# Antibody substitutions at the helix and loop surface of a response regulator

An aspartate on a surface loop, set among arginines and small hydrophobic residues, marked the site on the target, a bacterial response regulator. The binder was an antibody Fv, numbered here sequentially along each chain. All structures and changes in binding came from computation, and none was measured in a laboratory.

Target: MTRILLVDDDELVRYALAKALRRAGHEVLEAASGEGVPARVEAESIEILITDLVMPDQEGIGLIRELRAVSATLPIIAISGGGRVSGEQYLRMAARLGADATLAKPFDHKELLALVARLAAARD

Starting design: VH: QVQLVESGGGLVQPGRSLRLSCAASGFTFSNFNMHWVRQVPGKGLEWVSGINAFTLAPVYADFVKGRFTIARDNAKNSLFLQMNSLRAEDTALYYCAKEDLSLGRGYRAMDVWGQGTTVTVSS VL: AIQMTQSPSSLSASVGDRVTITCRTSQTTNNPLNWYQQKPGKAPKLLIYDTSKLQSGVPSRFSGSGYGTDFTLTISSLQPEDFATYFCQQKYVLLYAFGQGTKVEIK

Structure prediction before any mutation:
């Protein structure tokens, strides 16, 4: 059981991913943007952050930088649209700024679940 | 039994290169961030570099200044440090270290260490 | 990069004494702070992680505490086998740093 904050501005994608994570037994909190996320991570005792990198109001790269200033240890999974040059560049940048794992869209929901399980297994 | 064994140290002249290796066993190597830490005899520990288990993104201490390259081969359970443009101040015992807990859930502590390999940079 | 300063640099104490070592970080964070013990000629050994949690096999006479920039390692009753150098360590943002070390000598 892991307390997850899922950040994605696409309501349908966020709903589908949150549903998959909840079915796997995780507690999922949602955000439509990166605004206020660093404060929420502490206030809501978030154990894993999953964020899309391409969002209209705030780049996910900026969010990762802000989060690492607050927590060097928070597990961060960065997601970006696949098949575009900008998406691949964003994932490489996220990794260099401290994301612990990256996923390129499109991906099977089982891939995200497996990655979360690997990160969550380290708890014990 | 979790084990790390370093090799590749030796005596070299300033400006030359060495490649350090670390052989890992007894754990799923690909799940753990790995580090190089050095120590001048009789002095403190100095973190040199780390490498992420999943993304393979490297991180370097500021003093490295592009001279060293960390790499890992997860299929061979091996960690490497390519050290170029060596200077006298790089003389130290170099440890390979495993970060605790997989993939970022740990406390970023180094819970298993090798015994080190000695690098001496001297004319 | 974060800078970590330990105090004292060295100390001498008798068996049975209470020993306190401090580590001060240059930045305030909620990041965990870790402690290592190193005996002469040996690799460092993780002693305390996450500020106050004892690694498996570490005697209960060791304890850690701290908050913000000020952290403490305490040995409640010093034993002869505790003669060693102690290091604090933390990750800040992307970089890892060690304190300069505290050498504990038995009188």
């Amino acid at each position: 059981m892991t307390r997850i904050l899922l950040v994605d501005d696409d309501e349908l994608v966020r709903y589908a991913l949150a549903k998959a994570l909840r079915r796997a037994g995780h507690e999922v909190l949602e955000a439509a943007s990166g605004e206020g996320v660093p404060a929420r991570v502490e206030a809501e005792s978030i154990e894993i952050l999953i964020t899309d990198l391409v969002m209209p109001d705030q780049e996910g790269i900026g969010l990762i930088r802000e989060l690492r200033a607050v927590s060097a240890t928070l597990p961060i999974i960065a997601i970006s649209g696949g098949g575009r040059v900008s998406g691949e560049q964003y994932l490489r940048m996220a990794a260099r700024l401290g994301a612990d794992a990256t996923l390129a869209k499109p991906f099977d929901h089982k891939e995200l679940l497996a990655l979360v399980a690997r990160l969550a297994a380290a708890r014990d | 039994q979790v084990q790390l064994v370093e090799s590749g140290g030796g005596l070299v002249q300033p400006g030359r290169s060495l490649r350090l290796s670390c052989a890992a066993s007894g754990f799923t190597f690909s799940n753990f961030n790995m580090h190089w830490v050095r120590q001048v005899p009789g002095k403190g520990l100095e973190w040199v570099s780390g490498i992420n288990a999943f993304t393979l993104a490297p991180v370097y201490a500021d003093f490295v200044k592009g001279r060293f390259t960390i790499a890992r081969d997860n299929a061979k359970n091996s960690l490497f440090l390519q050290m170029n443009s060596l200077r006298a101040e790089d003389t130290a015992l170099y440890y390979c270290a495993k970060e605790d807990l997989s993939l970022g859930r740990g406390y970023r502590a180094m819970d298993v260490w090798g015994q080190g390999t000695t690098v001496t940079v001297s004319s | 990069a974060i800078q970590m300063t330990q105090s004292p640099s060295s100390l001498s104490a008798s068996v049975g004494d209470r020993v306190t070592i401090t580590c001060r970080t240059s930045q305030t964070t909620n990041n965990p702070l870790n402690w290592y013990q190193q005996k002469p000629g040996k690799a460092p050994k993780l002693l305390i992680y996450d500020t106050s949690k004892l690694q498996s096999g570490v005697p209960s006479r060791f304890s850690g505490s701290g908050y913000g920039t000020d952290f403490t390692l305490t040995i409640s009753s010093l034993q002869p086998e505790d003669f060693a150098t102690y290091f604090c360590q933390q990750k800040y943002v992307l970089l890892y740093a060690f304190g300069q070390g505290t050498k504990v000598e038995i009188k």

## The CDR1 loops and heavy CDR3

Round 1 introduced heavy N31Y with light N30Y and L33V, and predicted binding was far looser. Heavy Asn31 had hydrogen-bonded to target Arg118, light Asn30 had grazed target Glu42 and Val70, and light Leu33 had made no steady contact. The variant could not be placed reliably, leaving the responsible substitution unknown.

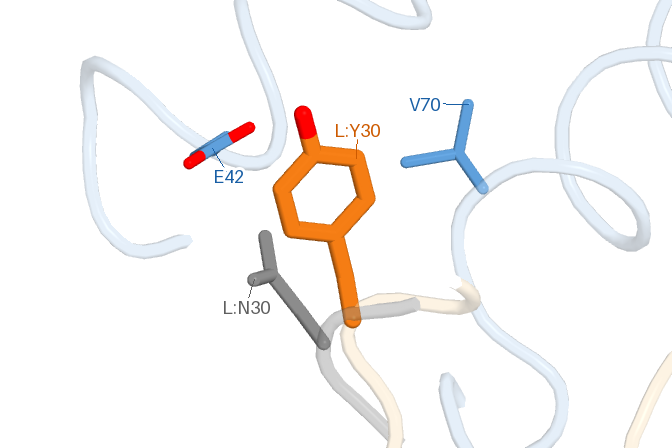
Light N30Y overlaid on the parent pose near target Glu42 and Val70, with the old side chain gray, the new one orange and target residues blue. The close-ups each come from a single predicted structure, whose polar contacts are dashed; some don't hold up in repeat predictions, and the text doesn't count them.

In round 2, heavy L101F and A109L with light L95S gave a binder predicted to be tighter. Heavy Leu101 had packed against target Ala122, but none of the new residues touched the target steadily, and heavy Arg105 stopped packing against target Arg123. The contacts did not explain the gain. This variant became the parent sequence.

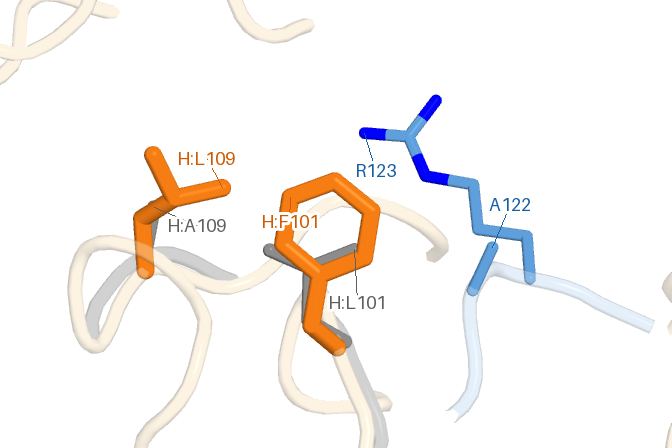
Heavy L101F and A109L with target Ala122 and Arg123.

Computed binding for heavy R108Y, in round 3, was far weaker. The arginine had formed a salt bridge with target Asp100 and had packed against target Thr73 while hydrogen-bonding to its backbone. Tyrosine yielded no dependable pose, suggesting that these interactions outweighed any repulsion from nearby target Arg68.

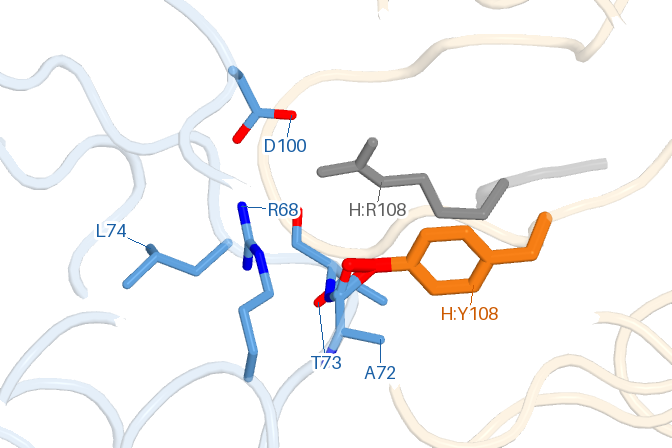
Heavy R108Y with target Arg68, Thr73 and Asp100.

The heavy L103P variant of round 4 was predicted to bind better. Leucine had packed against target Leu119, whereas proline lay against target Ala120. Proline restricts the backbone and may have steadied the loop while keeping a hydrophobic contact. The substitution was carried into the parent sequence.

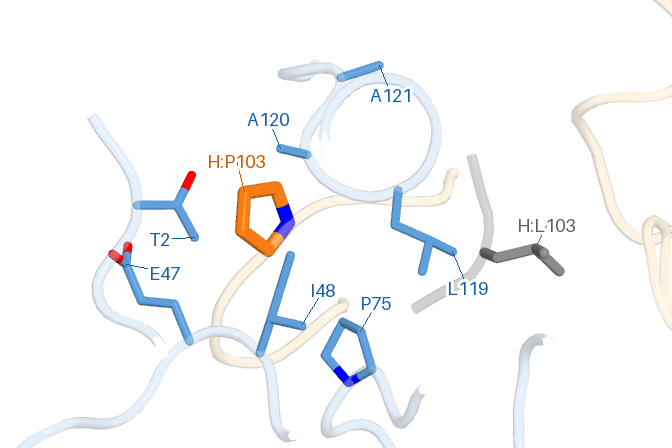
Heavy L103P near target Leu119 and Ala120, with the old binder overlaid on the new pose.

With heavy G104W, G106L and L109F in round 5, the complex was expected to form far less readily. Heavy Gly104 had made a backbone-to-backbone hydrogen bond with target Glu47, while heavy Gly106 and Leu109 had brushed target Thr73 and Arg123, respectively. No reliable pose emerged, possibly because the loop needed the compactness or flexibility of glycine.

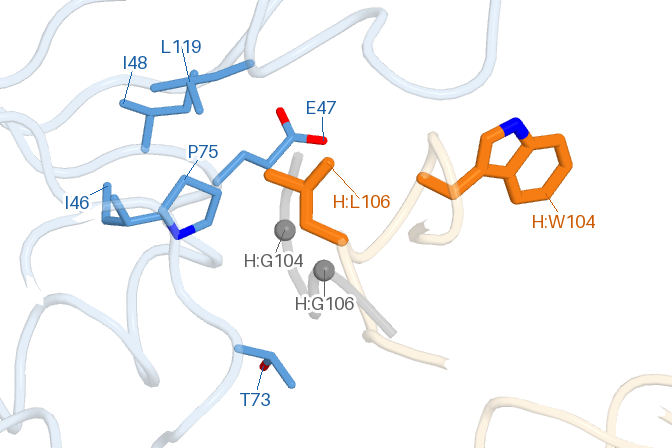
Heavy G104W and G106L near target Glu47 and Thr73.

## Heavy CDR2 and the light-chain contacts

Round 6 introduced heavy A57L and Y107E with light Q55W, and modelled binding was looser. Heavy Leu57 kept the contact with target Ala95 and added target Arg96. Heavy Glu107 exchanged packing against target Arg123 for a hydrogen bond to target Thr73, while light Trp55 lost the glutamine's hydrogen bond to Arg123. The pose shifted, bringing light Leu94 against Arg96 but separating heavy Pro103 from target Ala120 and heavy Arg105 from Thr73. The new contacts apparently did not repay these losses.

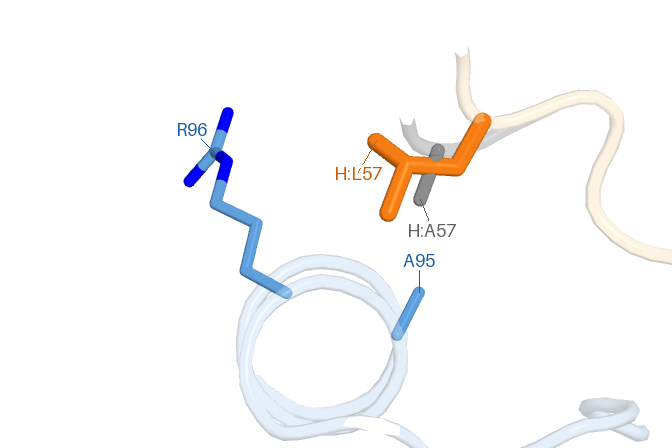
Heavy A57L with target Ala95 and Arg96.

In round 7, light L94F left the binder likely far looser than the parent sequence. Leucine had packed against target Leu97, and phenylalanine gave no trustworthy pose. A rigid ring may have fitted this hydrophobic contact poorly.

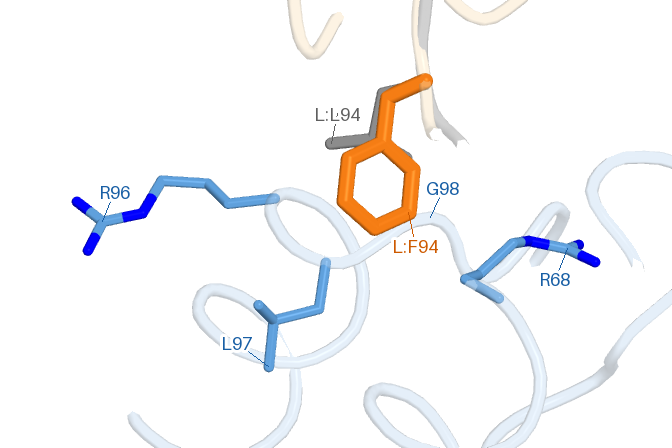
Light L94F overlaid on the parent pose near target Arg96 and Leu97.

For heavy F54I, T55V and P103Q in round 8, computed binding was far weaker, with no settled pose. Heavy Phe54 had covered target Ala101, Leu115, Arg118 and Leu119, heavy Thr55 had met target Ala95 and Ala101, and heavy Pro103 had met target Ala120. Losing the broad aromatic surface was a plausible cause, although it was not tested alone.

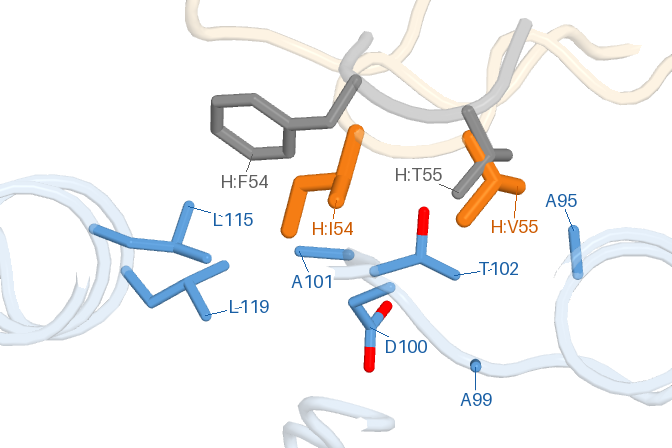
Heavy F54I and T55V overlaid on the parent pose near target Ala95, Ala101, Leu115 and Leu119.

The light V93N variant of round 9 was predicted to bind far worse and could not be positioned with confidence. Valine had only skimmed target Arg68 and Ala72, so direct contacts offered little explanation. Its branched side chain may have helped shape the loop.

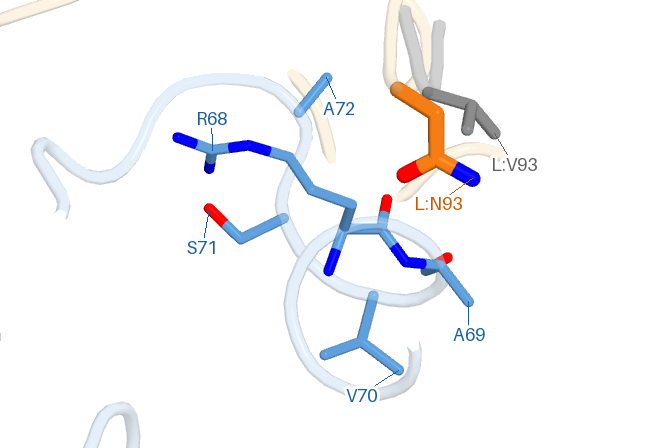
Light V93N overlaid on the parent pose near target Arg68 and Ala72.

## The CDR3 loops along target Ala72 and Thr73

With heavy R105L and G106N plus light Y92L in round 10, the complex was expected to form far less readily. Heavy Arg105 had shared a backbone hydrogen bond with target Thr73, which heavy Gly106 grazed, and light Tyr92 had lightly touched target Ala72. No dependable pose remained. As in round 5, Gly106 was replaced, but its role was not isolated.

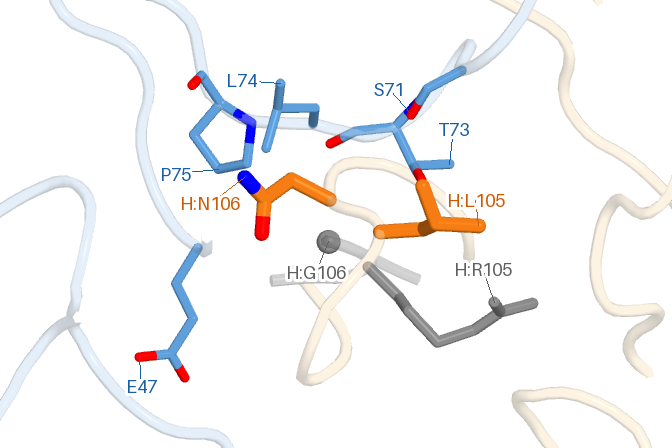
Heavy R105L and G106N overlaid on the parent pose near target Glu47 and Thr73.

Round 11 introduced heavy S30T, P103K and R108T, and predicted binding was far looser. Heavy Thr30 gained a backbone hydrogen bond with target Arg118, though heavy Asn31 stopped packing there. Heavy Lys103 lost the proline's contact with target Ala120. Heavy Thr108 still packed against target Thr73 but lacked the arginine's hydrogen bond and its salt bridge to target Asp100, a loss consistent with round 3.

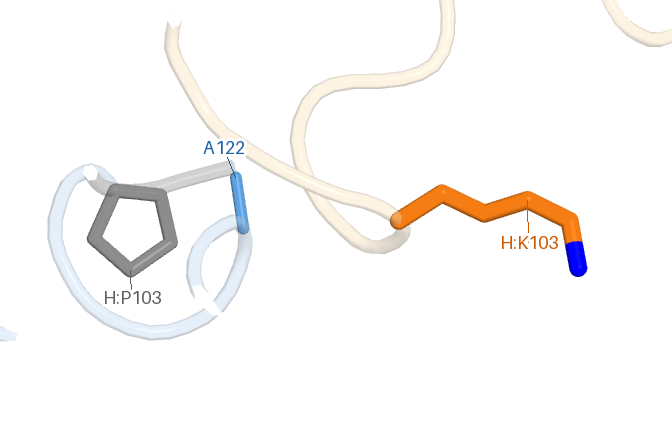
Heavy P103K near target Ala122, with the old binder overlaid on the new pose.

In round 12, light Y92F gave a binder predicted to be far looser. Both rings touched target Ala72 only lightly, but heavy Ala57 lost target Ala95 and light Pro32 lost target Thr73. The missing hydroxyl may have supported the binder's own structure, though the contacts did not establish this.

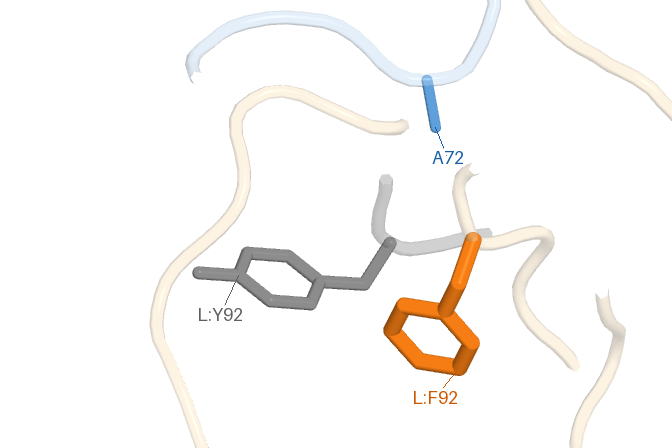
Light Y92F with target Ala72.

## The target's C-terminal end

Computed binding for heavy N31D, in round 13, was far weaker. Asparagine had packed against and hydrogen-bonded to target Arg118. Aspartate might have formed a salt bridge, yet no reliable pose appeared. Together with round 1, this suggested a preference for the neutral amide.

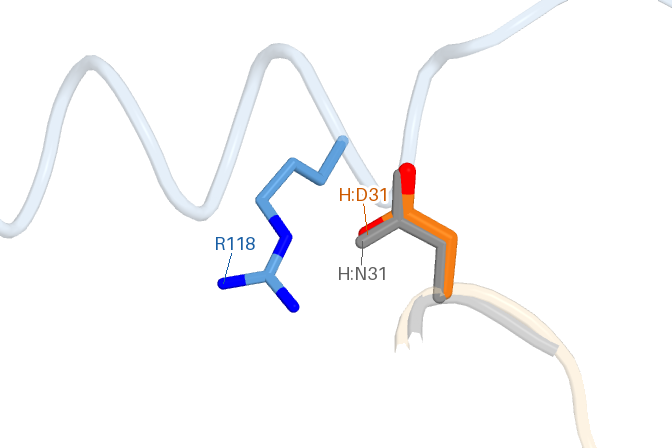
Heavy N31D overlaid on the parent pose beside target Arg118.

The round 14 variant, heavy A57L, S102D and P103G, was predicted to bind far worse and had no credible pose. Heavy Ala57 and Pro103 had packed against target Ala95 and Ala120, respectively, and heavy Ser102 had skimmed target Pro75, Leu119, Ala121 and Arg123. A charge beside this largely nonpolar surface, or a more flexible loop, could have contributed.

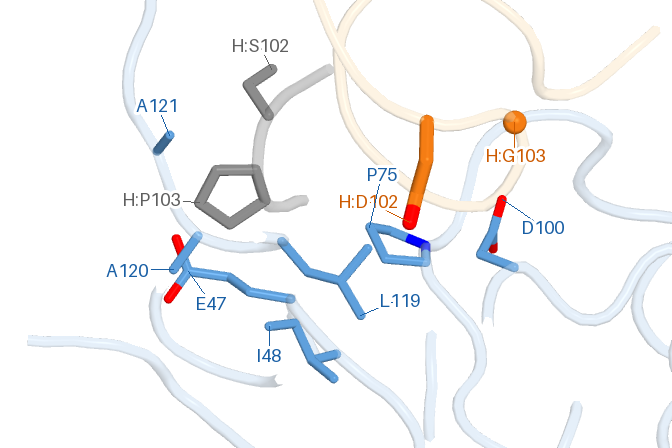
Heavy S102D and P103G overlaid on the parent pose near target Pro75, Leu119 and Ala120.

With light Y49H in round 15, the complex was expected to form far less readily. This framework tyrosine had packed against target Arg123, and histidine produced no reliable pose. Its smaller ring probably offered the arginine a poorer surface.

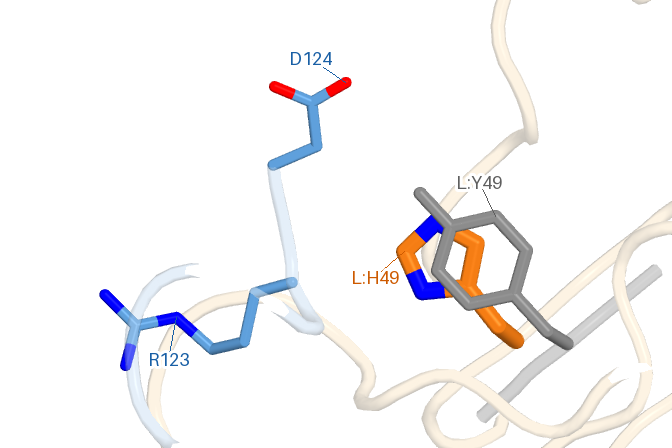
Light Y49H overlaid on the parent pose near target Arg123 and Asp124.

## The assembled interface

The best design was the round 4 variant, carrying heavy L101F, L103P and A109L and light L95S. Its predicted binding was far better than that of the starting design, and its interface was modelled with moderate confidence.

Final design: VH: QVQLVESGGGLVQPGRSLRLSCAASGFTFSNFNMHWVRQVPGKGLEWVSGINAFTLAPVYADFVKGRFTIARDNAKNSLFLQMNSLRAEDTALYYCAKEDFSPGRGYRLMDVWGQGTTVTVSS VL: AIQMTQSPSSLSASVGDRVTITCRTSQTTNNPLNWYQQKPGKAPKLLIYDTSKLQSGVPSRFSGSGYGTDFTLTISSLQPEDFATYFCQQKYVLSYAFGQGTKVEIK

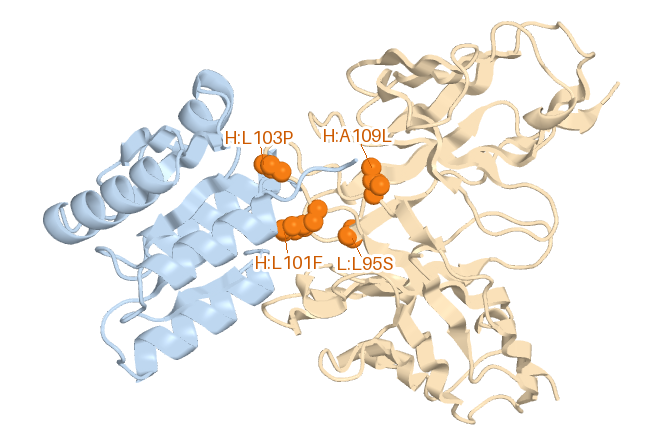
The final complex, with the target pale blue, the binder pale orange and side chains that differ from the start shown as orange spheres.

The predictions favored arginine at heavy 108 for target Asp100 and Thr73, asparagine at heavy 31 for target Arg118, and proline at heavy 103 against target Ala120. They also favored leucine at light 94 against target Leu97 and tyrosine at light 49 against target Arg123. In the final model, heavy Tyr107, heavy Asp100 and light Gln55 engaged Arg123 as well, heavy Phe54 and Phe101 covered target Leu119, and light Asn31 and Lys91 hydrogen-bonded to the backbone of target Ala72.

The predictions argued against replacing light Tyr92 or Val93, despite their slight contacts, and against assuming that an acidic residue would suit a target arginine. Enlarging heavy Gly104 or Gly106 also appeared unfavorable, although that evidence came only from combined substitutions.